# Editing an antibody Fv against an SIS domain protein

Target, an SIS domain protein from Bacilli: MIFLQRTTEPFYQSKIKEAVDLLKDKELILFIGEGSSNVMALYGALYFSSIFNMALHIEDPTNHPVDFLSSSLSDKVCIVALSVNGETPEIIHYISHLNFSKSSVLSITNSSKSTVAQLSDVNIPYYITREVKNTADITSQLPALYTIEYLAKAVGNQLKKD

Starting Fv, with heavy (HC) and light (LC) chains each numbered sequentially: VH: EVQLEESGPELVRPGTSVKISCKASGYDFTDFFIGWVKQRPGHGFEWIGDINIFYGITTNNEKFRGKAILTADTSSSTAYMQLSSLTSEDSAVYFCARYSVVTPDMEYWGQGTSVTVSS VL: DIVLTQAAFSNPVTLGASASISCRSSKSLKRGQRKEALYWYLQKPGQSPQLLIYQVSNRASGAPDRFSGSGSGTDFTLRISRVEAEDVGVYYCAQALRRPFTFGGGTKLEIK

Predicted starting complex, target first:
Amino acid sequence: MIFLQRTTEPFYQSKIKEAVDLLKDKELILFIGEGSSNVMALYGALYFSSIFNMALHIEDPTNHPVDFLSSSLSDKVCIVALSVNGETPEIIHYISHLNFSKSSVLSITNSSKSTVAQLSDVNIPYYITREVKNTADITSQLPALYTIEYLAKAVGNQLKKD
Amino acid sequence: EVQLEESGPELVRPGTSVKISCKASGYDFTDFFIGWVKQRPGHGFEWIGDINIFYGITTNNEKFRGKAILTADTSSSTAYMQLSSLTSEDSAVYFCARYSVVTPDMEYWGQGTSVTVSS
Amino acid sequence: DIVLTQAAFSNPVTLGASASISCRSSKSLKRGQRKEALYWYLQKPGQSPQLLIYQVSNRASGAPDRFSGSGSGTDFTLRISRVEAEDVGVYYCAQALRRPFTFGGGTKLEIK
């Protein structure tokens, strides 16, 4: 598995470390994704909930507008954006709206060159080959899933040490 | 090809309201923000707020809460700013500008709407 | 709020000489891996502002190649090589690190 081999490389490990440093002092983690990435966002929220007091899934951006959080919480909030190609319009518009607040954005995408990655404070790219069958994009979500679990464990381990 | 056309000059009395329009053309209106900027002679620029057309969500500079209300009509590709309880300090040129969703670079500006508040 | 400070007037320059305009931010504009959100605009008399430089150093479409931007953190500079008469106007820096977005007070370019 080429992806699993890349997780041992210094680049991937450095991005994980950057993401842990971003997340370790946050009080609220908000996961967002569209389509199959929406399922990954729900999974991420559930998986992280054992680590943070508040890890939530944003299914509908109008229900959880970060702009209305108190100033004491805004710099303690991180959005985790999930998008395989990093060009999902709903995700781009959501994080663009929140990008100019004190809240942080972490993204997990296939490429570091994507729009979602460029809008992020930290981006974890996983670089897999795009797969299309009968006009359907079947590009694997397994690298995103692995990254979510690995990151959650890495943050959890960091918080125990502190 | 991208154009923002604002409504014409306004001469209004103190205590009234005015509504400025910004009609967009040459692009998909829902793909960008529309921001509003105030310029008084010799005072530079003040950012009033913006509207995320895609979600219909507005953000105002705290200095303009209660003063400016931002709306949009996607069927006409037009953004609006209503100014209320007008005073002489509201006399200015008001610009709309289109933001890129990746960078908030105001590459496209309306021609400006002069508002004069006089008794 | 992030305050951007500019001198109201540039040092006067002769046509064809170079000019520099400074912008100082009250807070560092660095944010993670993001490109610094510092912009330069020119407003000529009676006109809307025109974008010259985005994200510190990238020339906007239609901006002459004699305009360049540099800087990082809190200190930014717009440079104009070979100043032309059409370059007269007021130059504003602006930040979009976070809302509210703010502008510098403007620097008027003077030609001897």

All structures and binding effects here were computed, not measured.

## LC R34S

LC R34, in CDR-L1, formed a salt bridge with target D121, hydrogen-bonded to N99 and L119, and lay against all three and S120. With serine there, the predicted grip on the target was far looser. The mutant could not be placed reliably, probably because serine lacks arginine's reach and charge. The starting design remained the template, the best design so far.

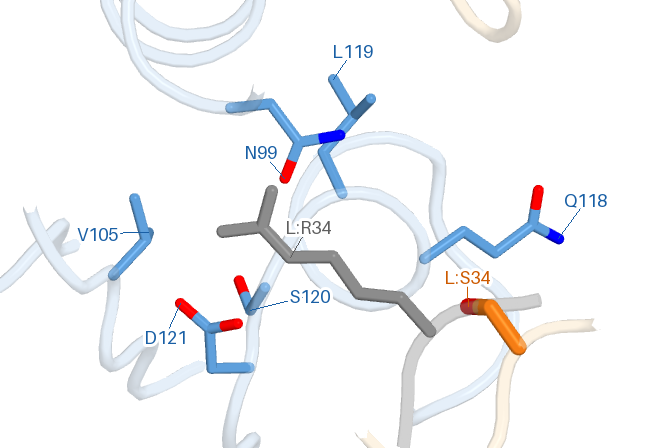
LC R34S, old side chain gray and new orange, with target N99, L119 and D121 in blue. These views use one predicted model apiece and draw its polar contacts as dashes; the discussion ignores those that don't recur across predictions.

## HC F33Y, HC F54Q and LC R31K

HC F33 rested on target S96, H97 and F100, and HC F54 on E90 and H93. LC R31 paired with target D121 and hydrogen-bonded to the backbones of N99, S101 and S103. Computed affinity fell relative to the template, which was kept.

HC Y33 and Q54 hydrogen-bonded to target H97 and H93, respectively, but packed less widely, and HC Y55 also lost contacts. LC K31 kept the salt bridge but released target N99. The new polar bonds apparently did not repay these losses.

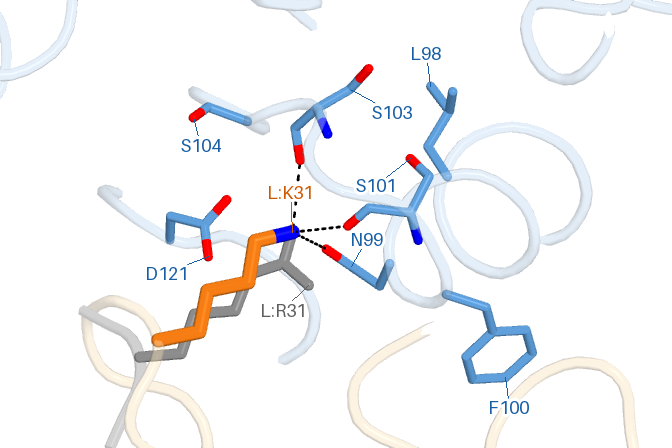
LC R31K beside target N99, S101, S103 and D121.

## HC V102Y and LC R34Q

HC V102 only grazed target T115, Q118 and L119, while LC R34 spanned N99 and D121. Our calculations indicated that these edits strongly disfavored complex formation. HC Y102 met target T115. LC Q34 still hydrogen-bonded to target N99 and L119 but lost D121, and LC Q33 lost its backbone bond there. That may explain the result, though tyrosine could share the blame.

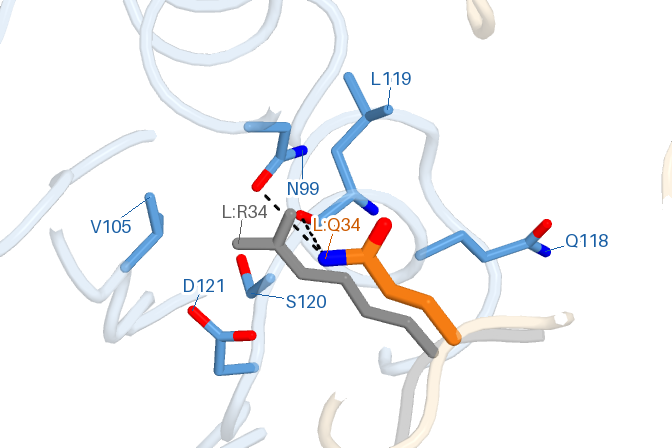
LC R34Q beside target N99, L119 and D121.

## HC F32H, HC N52Q and LC R34Y

HC F32 brushed target H93, HC N52 hydrogen-bonded to its backbone, and LC R34 held N99 and D121. With these edits, predicted binding went down sharply. No dependable pose emerged. Losing the arginine was a plausible cause, since replacing it alone had already been costly.

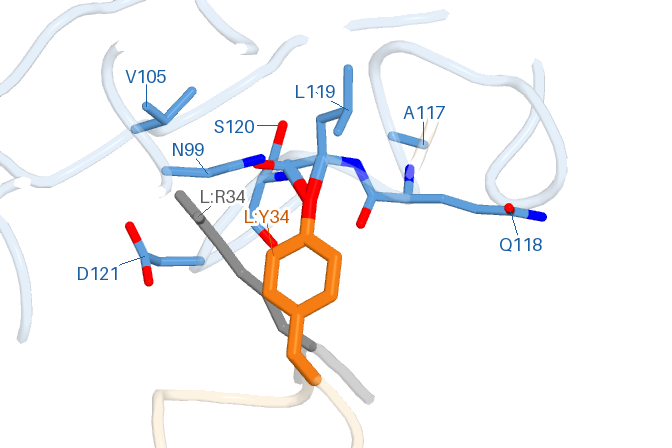
LC R34Y near target N99, L119 and D121.

## LC R34G and LC R99Y

LC R34 paired with target D121, while LC R99, in CDR-L3, lay on F100 and hydrogen-bonded to the backbones of H97 and F100. This mutant's modelled grip was much looser. Its placement was uncertain, perhaps because two anchoring side chains went at once.

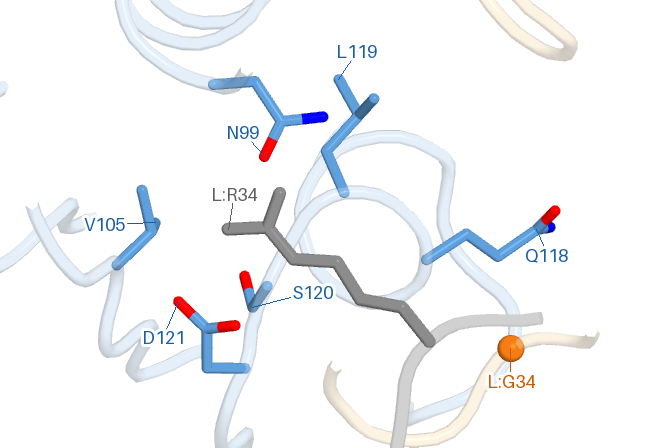
LC R34G, laid onto the template's pose, near target N99, L119 and D121.

## LC A96I and LC R99L

LC A96 scarcely reached target F100, whereas LC R99 engaged both F100 and H97. Predicted affinity fell steeply, and no reliable pose was found. Leucine's side chain cannot hydrogen-bond, and isoleucine may have crowded the loop, but the two effects were not separated.

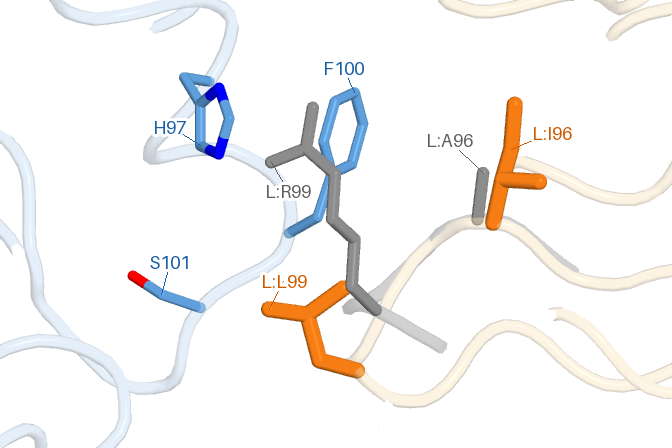
LC R99L and A96I near target H97, F100 and S101.

## HC F54Y and LC R31T

HC F54 leaned on target E90 and H93, and LC R31 linked D121 to the backbone around S101. In our calculations, the pair heavily disfavored complex formation. The pose was unresolved, but short, neutral threonine seemed unlikely to replace arginine's links.

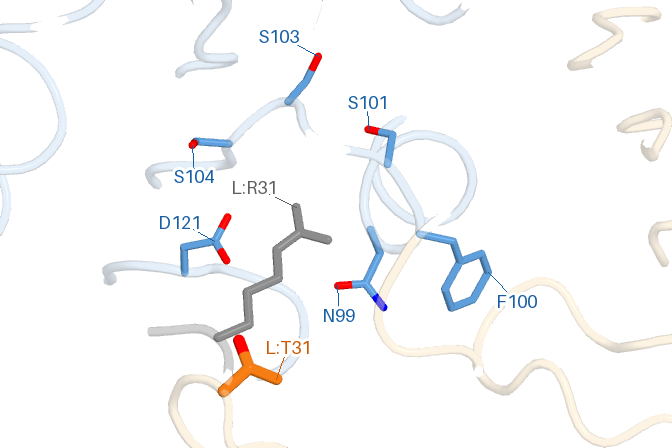
LC R31T near target S101, S103 and D121.

## HC Y55T

HC Y55, in CDR-H2, packed against target P61, H93 and Y94 and hydrogen-bonded to the E90 backbone. With threonine there, expected binding stayed about level. HC T55 hydrogen-bonded to target H97 instead, and gains elsewhere may have balanced the losses. The starting design was still the template.

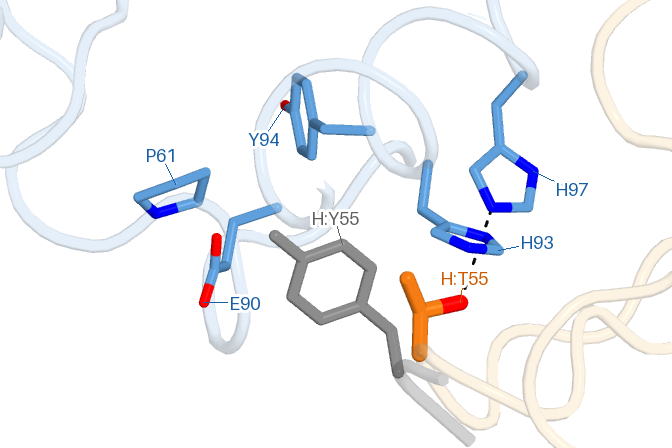
HC Y55T among target P61, E90, H93, Y94 and H97.

## HC I57F

HC I57, also in CDR-H2, touched only target H97. The mutant's predicted grip was tighter, and it became the template. Phenylalanine kept that contact and added target V66 and Y94, suggesting that its larger ring covered a hydrophobic patch beyond isoleucine's reach.

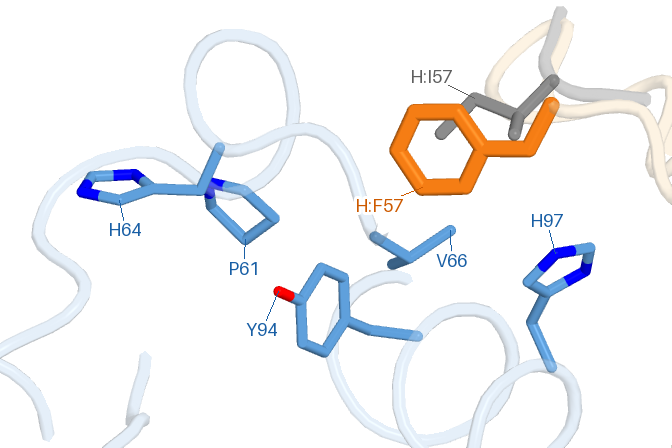
HC I57F beside target V66, Y94 and H97.

## HC F54Y, HC Y55N and LC A96L

HC F54 and Y55 together covered target P61, T62, E90, H93 and Y94, while LC A96 grazed F100. Computed affinity fell, so the edits were dropped. HC Y54 added target P89, but HC N55 made only glancing contacts, as did LC L96. Losing the ring at HC 55 may have contributed, although threonine had been tolerated there, so the cause remained unclear.

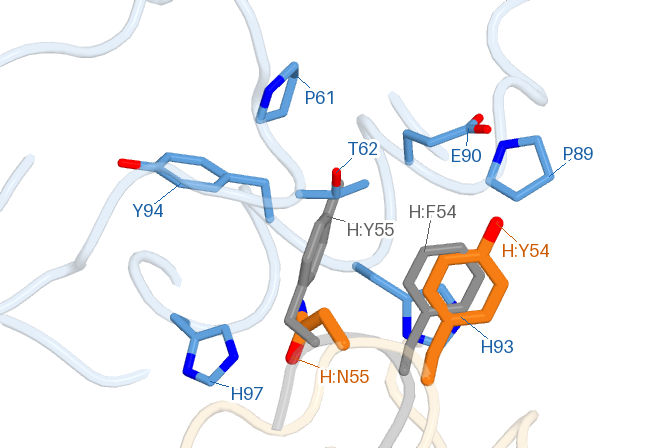
HC Y55N and F54Y near target P61, P89, E90, H93 and Y94.

## HC P104R and LC R34K

HC P104, in CDR-H3, rested on target F100, and LC R34 held N99, L119 and D121. Our calculations indicated that these edits favored complex formation, and both entered the template.

HC R104 kept target F100 and added a hydrogen bond to the N99 backbone. LC K34 retained a positive charge and bonds to target N99 and L119, but lost the salt bridge. The heavy-chain gain may have outweighed that loss, though neither edit was tested alone.

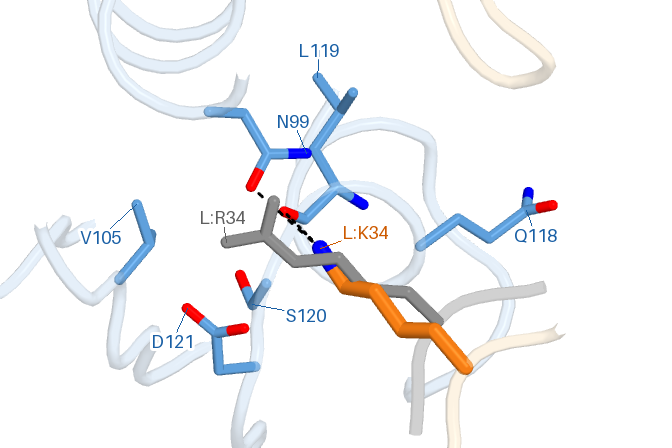
LC R34K beside target N99, L119 and D121.

## HC N52L, HC R104H and LC K34R

HC N52 hydrogen-bonded to the target's H93 backbone, HC R104 engaged N99 and F100, and LC K34 bonded to N99 and L119. With these edits, predicted binding went up, and the mutant became the template.

HC L52 packed against target H93 and H97. HC H104 hydrogen-bonded to target S96 while lying on N99 and F100, and LC R34 recovered the D121 salt bridge. Broader packing and the restored charge pair could both have helped.

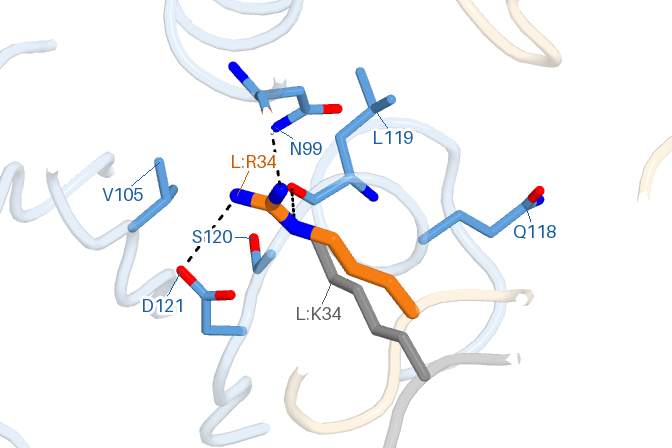
LC K34R beside target N99, L119, S120 and D121.

## HC F33Y and HC F57I

HC F33 covered target S96, H97 and F100, and HC F57 covered V66, Y94 and H97. The modelled grip was looser than the template's. HC Y33 gained hydrogen bonds to target S96 and H97, but HC I57 gave up V66 and Y94. Undoing the earlier gain at HC 57 probably accounted for at least part of the decline.

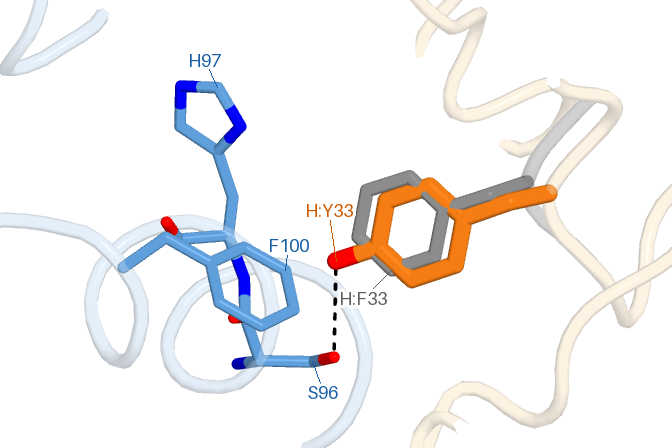
HC F33Y beside target S96, H97 and F100.

## LC R31Y

LC R31 tied target D121 to the backbones of S101 and S103. With tyrosine, predicted affinity fell far below the template's. The ring found no lasting contact, the pose shifted, and both chains lost other contacts. This suggested that arginine helped position the whole Fv.

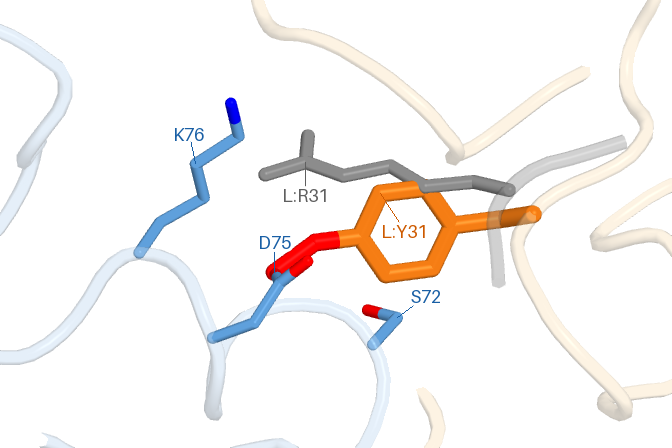
LC R31Y, with the template laid onto the new pose, near target S72, D75 and K76.

## LC Q33Y

LC Q33 hydrogen-bonded to the backbones of target A117 and D121. By our calculations, tyrosine strongly disfavored complex formation. It lay against target E18 and lost both bonds, while nearby contacts rearranged. The bulky ring probably could not fit where slender glutamine had.

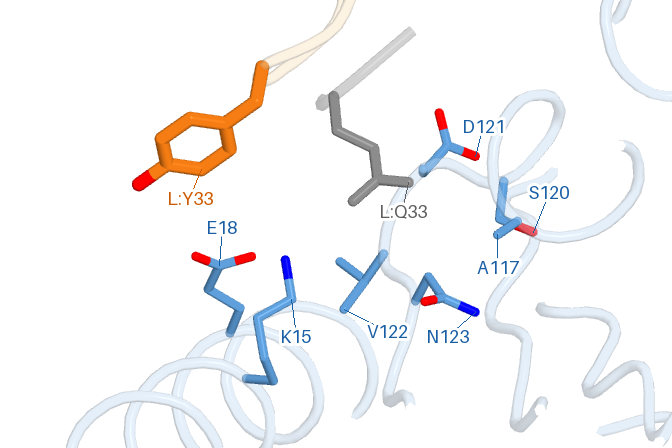
LC Q33Y near target E18, A117 and D121.

## HC T59G and LC R34G

HC T59 skimmed target H97, while LC R34 contacted N99 and L119 through D121. With both glycines, computed binding went down, and the template stayed. HC G59 still hardly met the target, LC G34 had no stable contact, and LC Q33 lost both bonds. The cost therefore seemed to lie mainly in CDR-L1.

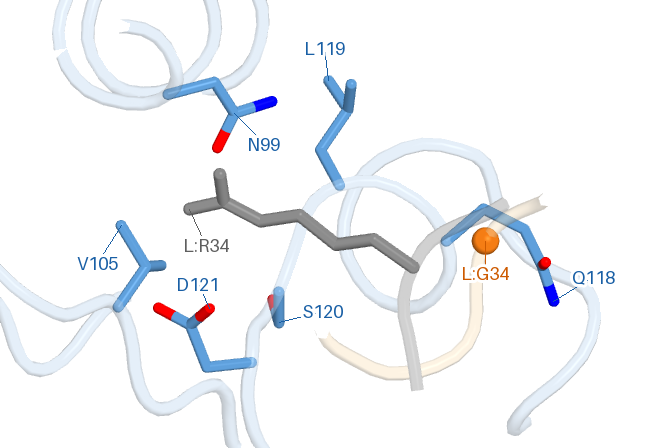
LC R34G near target N99, L119, S120 and D121.

## The final design

The best design carried HC N52L, I57F and P104H with the original light chain, and was predicted to bind far better than the start.

Final sequence: VH: EVQLEESGPELVRPGTSVKISCKASGYDFTDFFIGWVKQRPGHGFEWIGDILIFYGFTTNNEKFRGKAILTADTSSSTAYMQLSSLTSEDSAVYFCARYSVVTHDMEYWGQGTSVTVSS VL: DIVLTQAAFSNPVTLGASASISCRSSKSLKRGQRKEALYWYLQKPGQSPQLLIYQVSNRASGAPDRFSGSGSGTDFTLRISRVEAEDVGVYYCAQALRRPFTFGGGTKLEIK

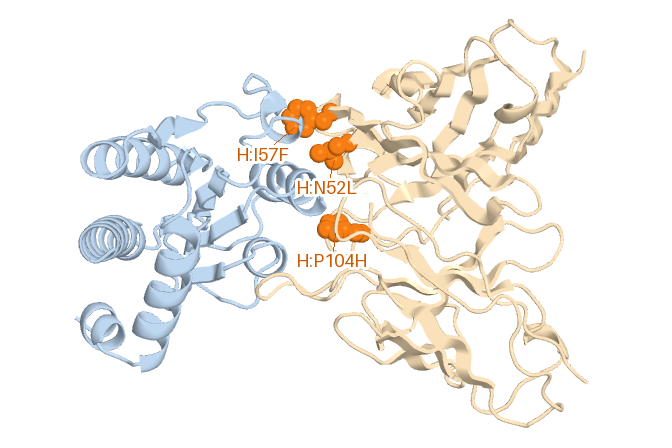
The final complex, target pale blue and binder pale orange, with side chains that differ from the start as orange spheres.

## What this target wants

Along the target helix from E90 to F100, the predictions favored broad packing. The clearest gain was phenylalanine at HC 57, reaching target V66 and Y94. Leucine at HC 52 and histidine at HC 104 were favored as part of a combined change. HC F33, F54 and Y55 completed this surface, although HC 55 tolerated threonine. LC R99 and F101 also lay against target F100.

Around target D121 and the nearby backbone, the predictions favored long hydrogen-bond donors: arginine at LC 31 and 34, and glutamine at LC 33. Lysine at LC 34 appeared in one improved mutant, alongside another edit.

The predictions argued against uncharged residues at LC 31 or 34 and tyrosine at LC 33. From combined edits only, they also discouraged replacing LC R99 or trading aromatic packing for extra hydrogen bonds.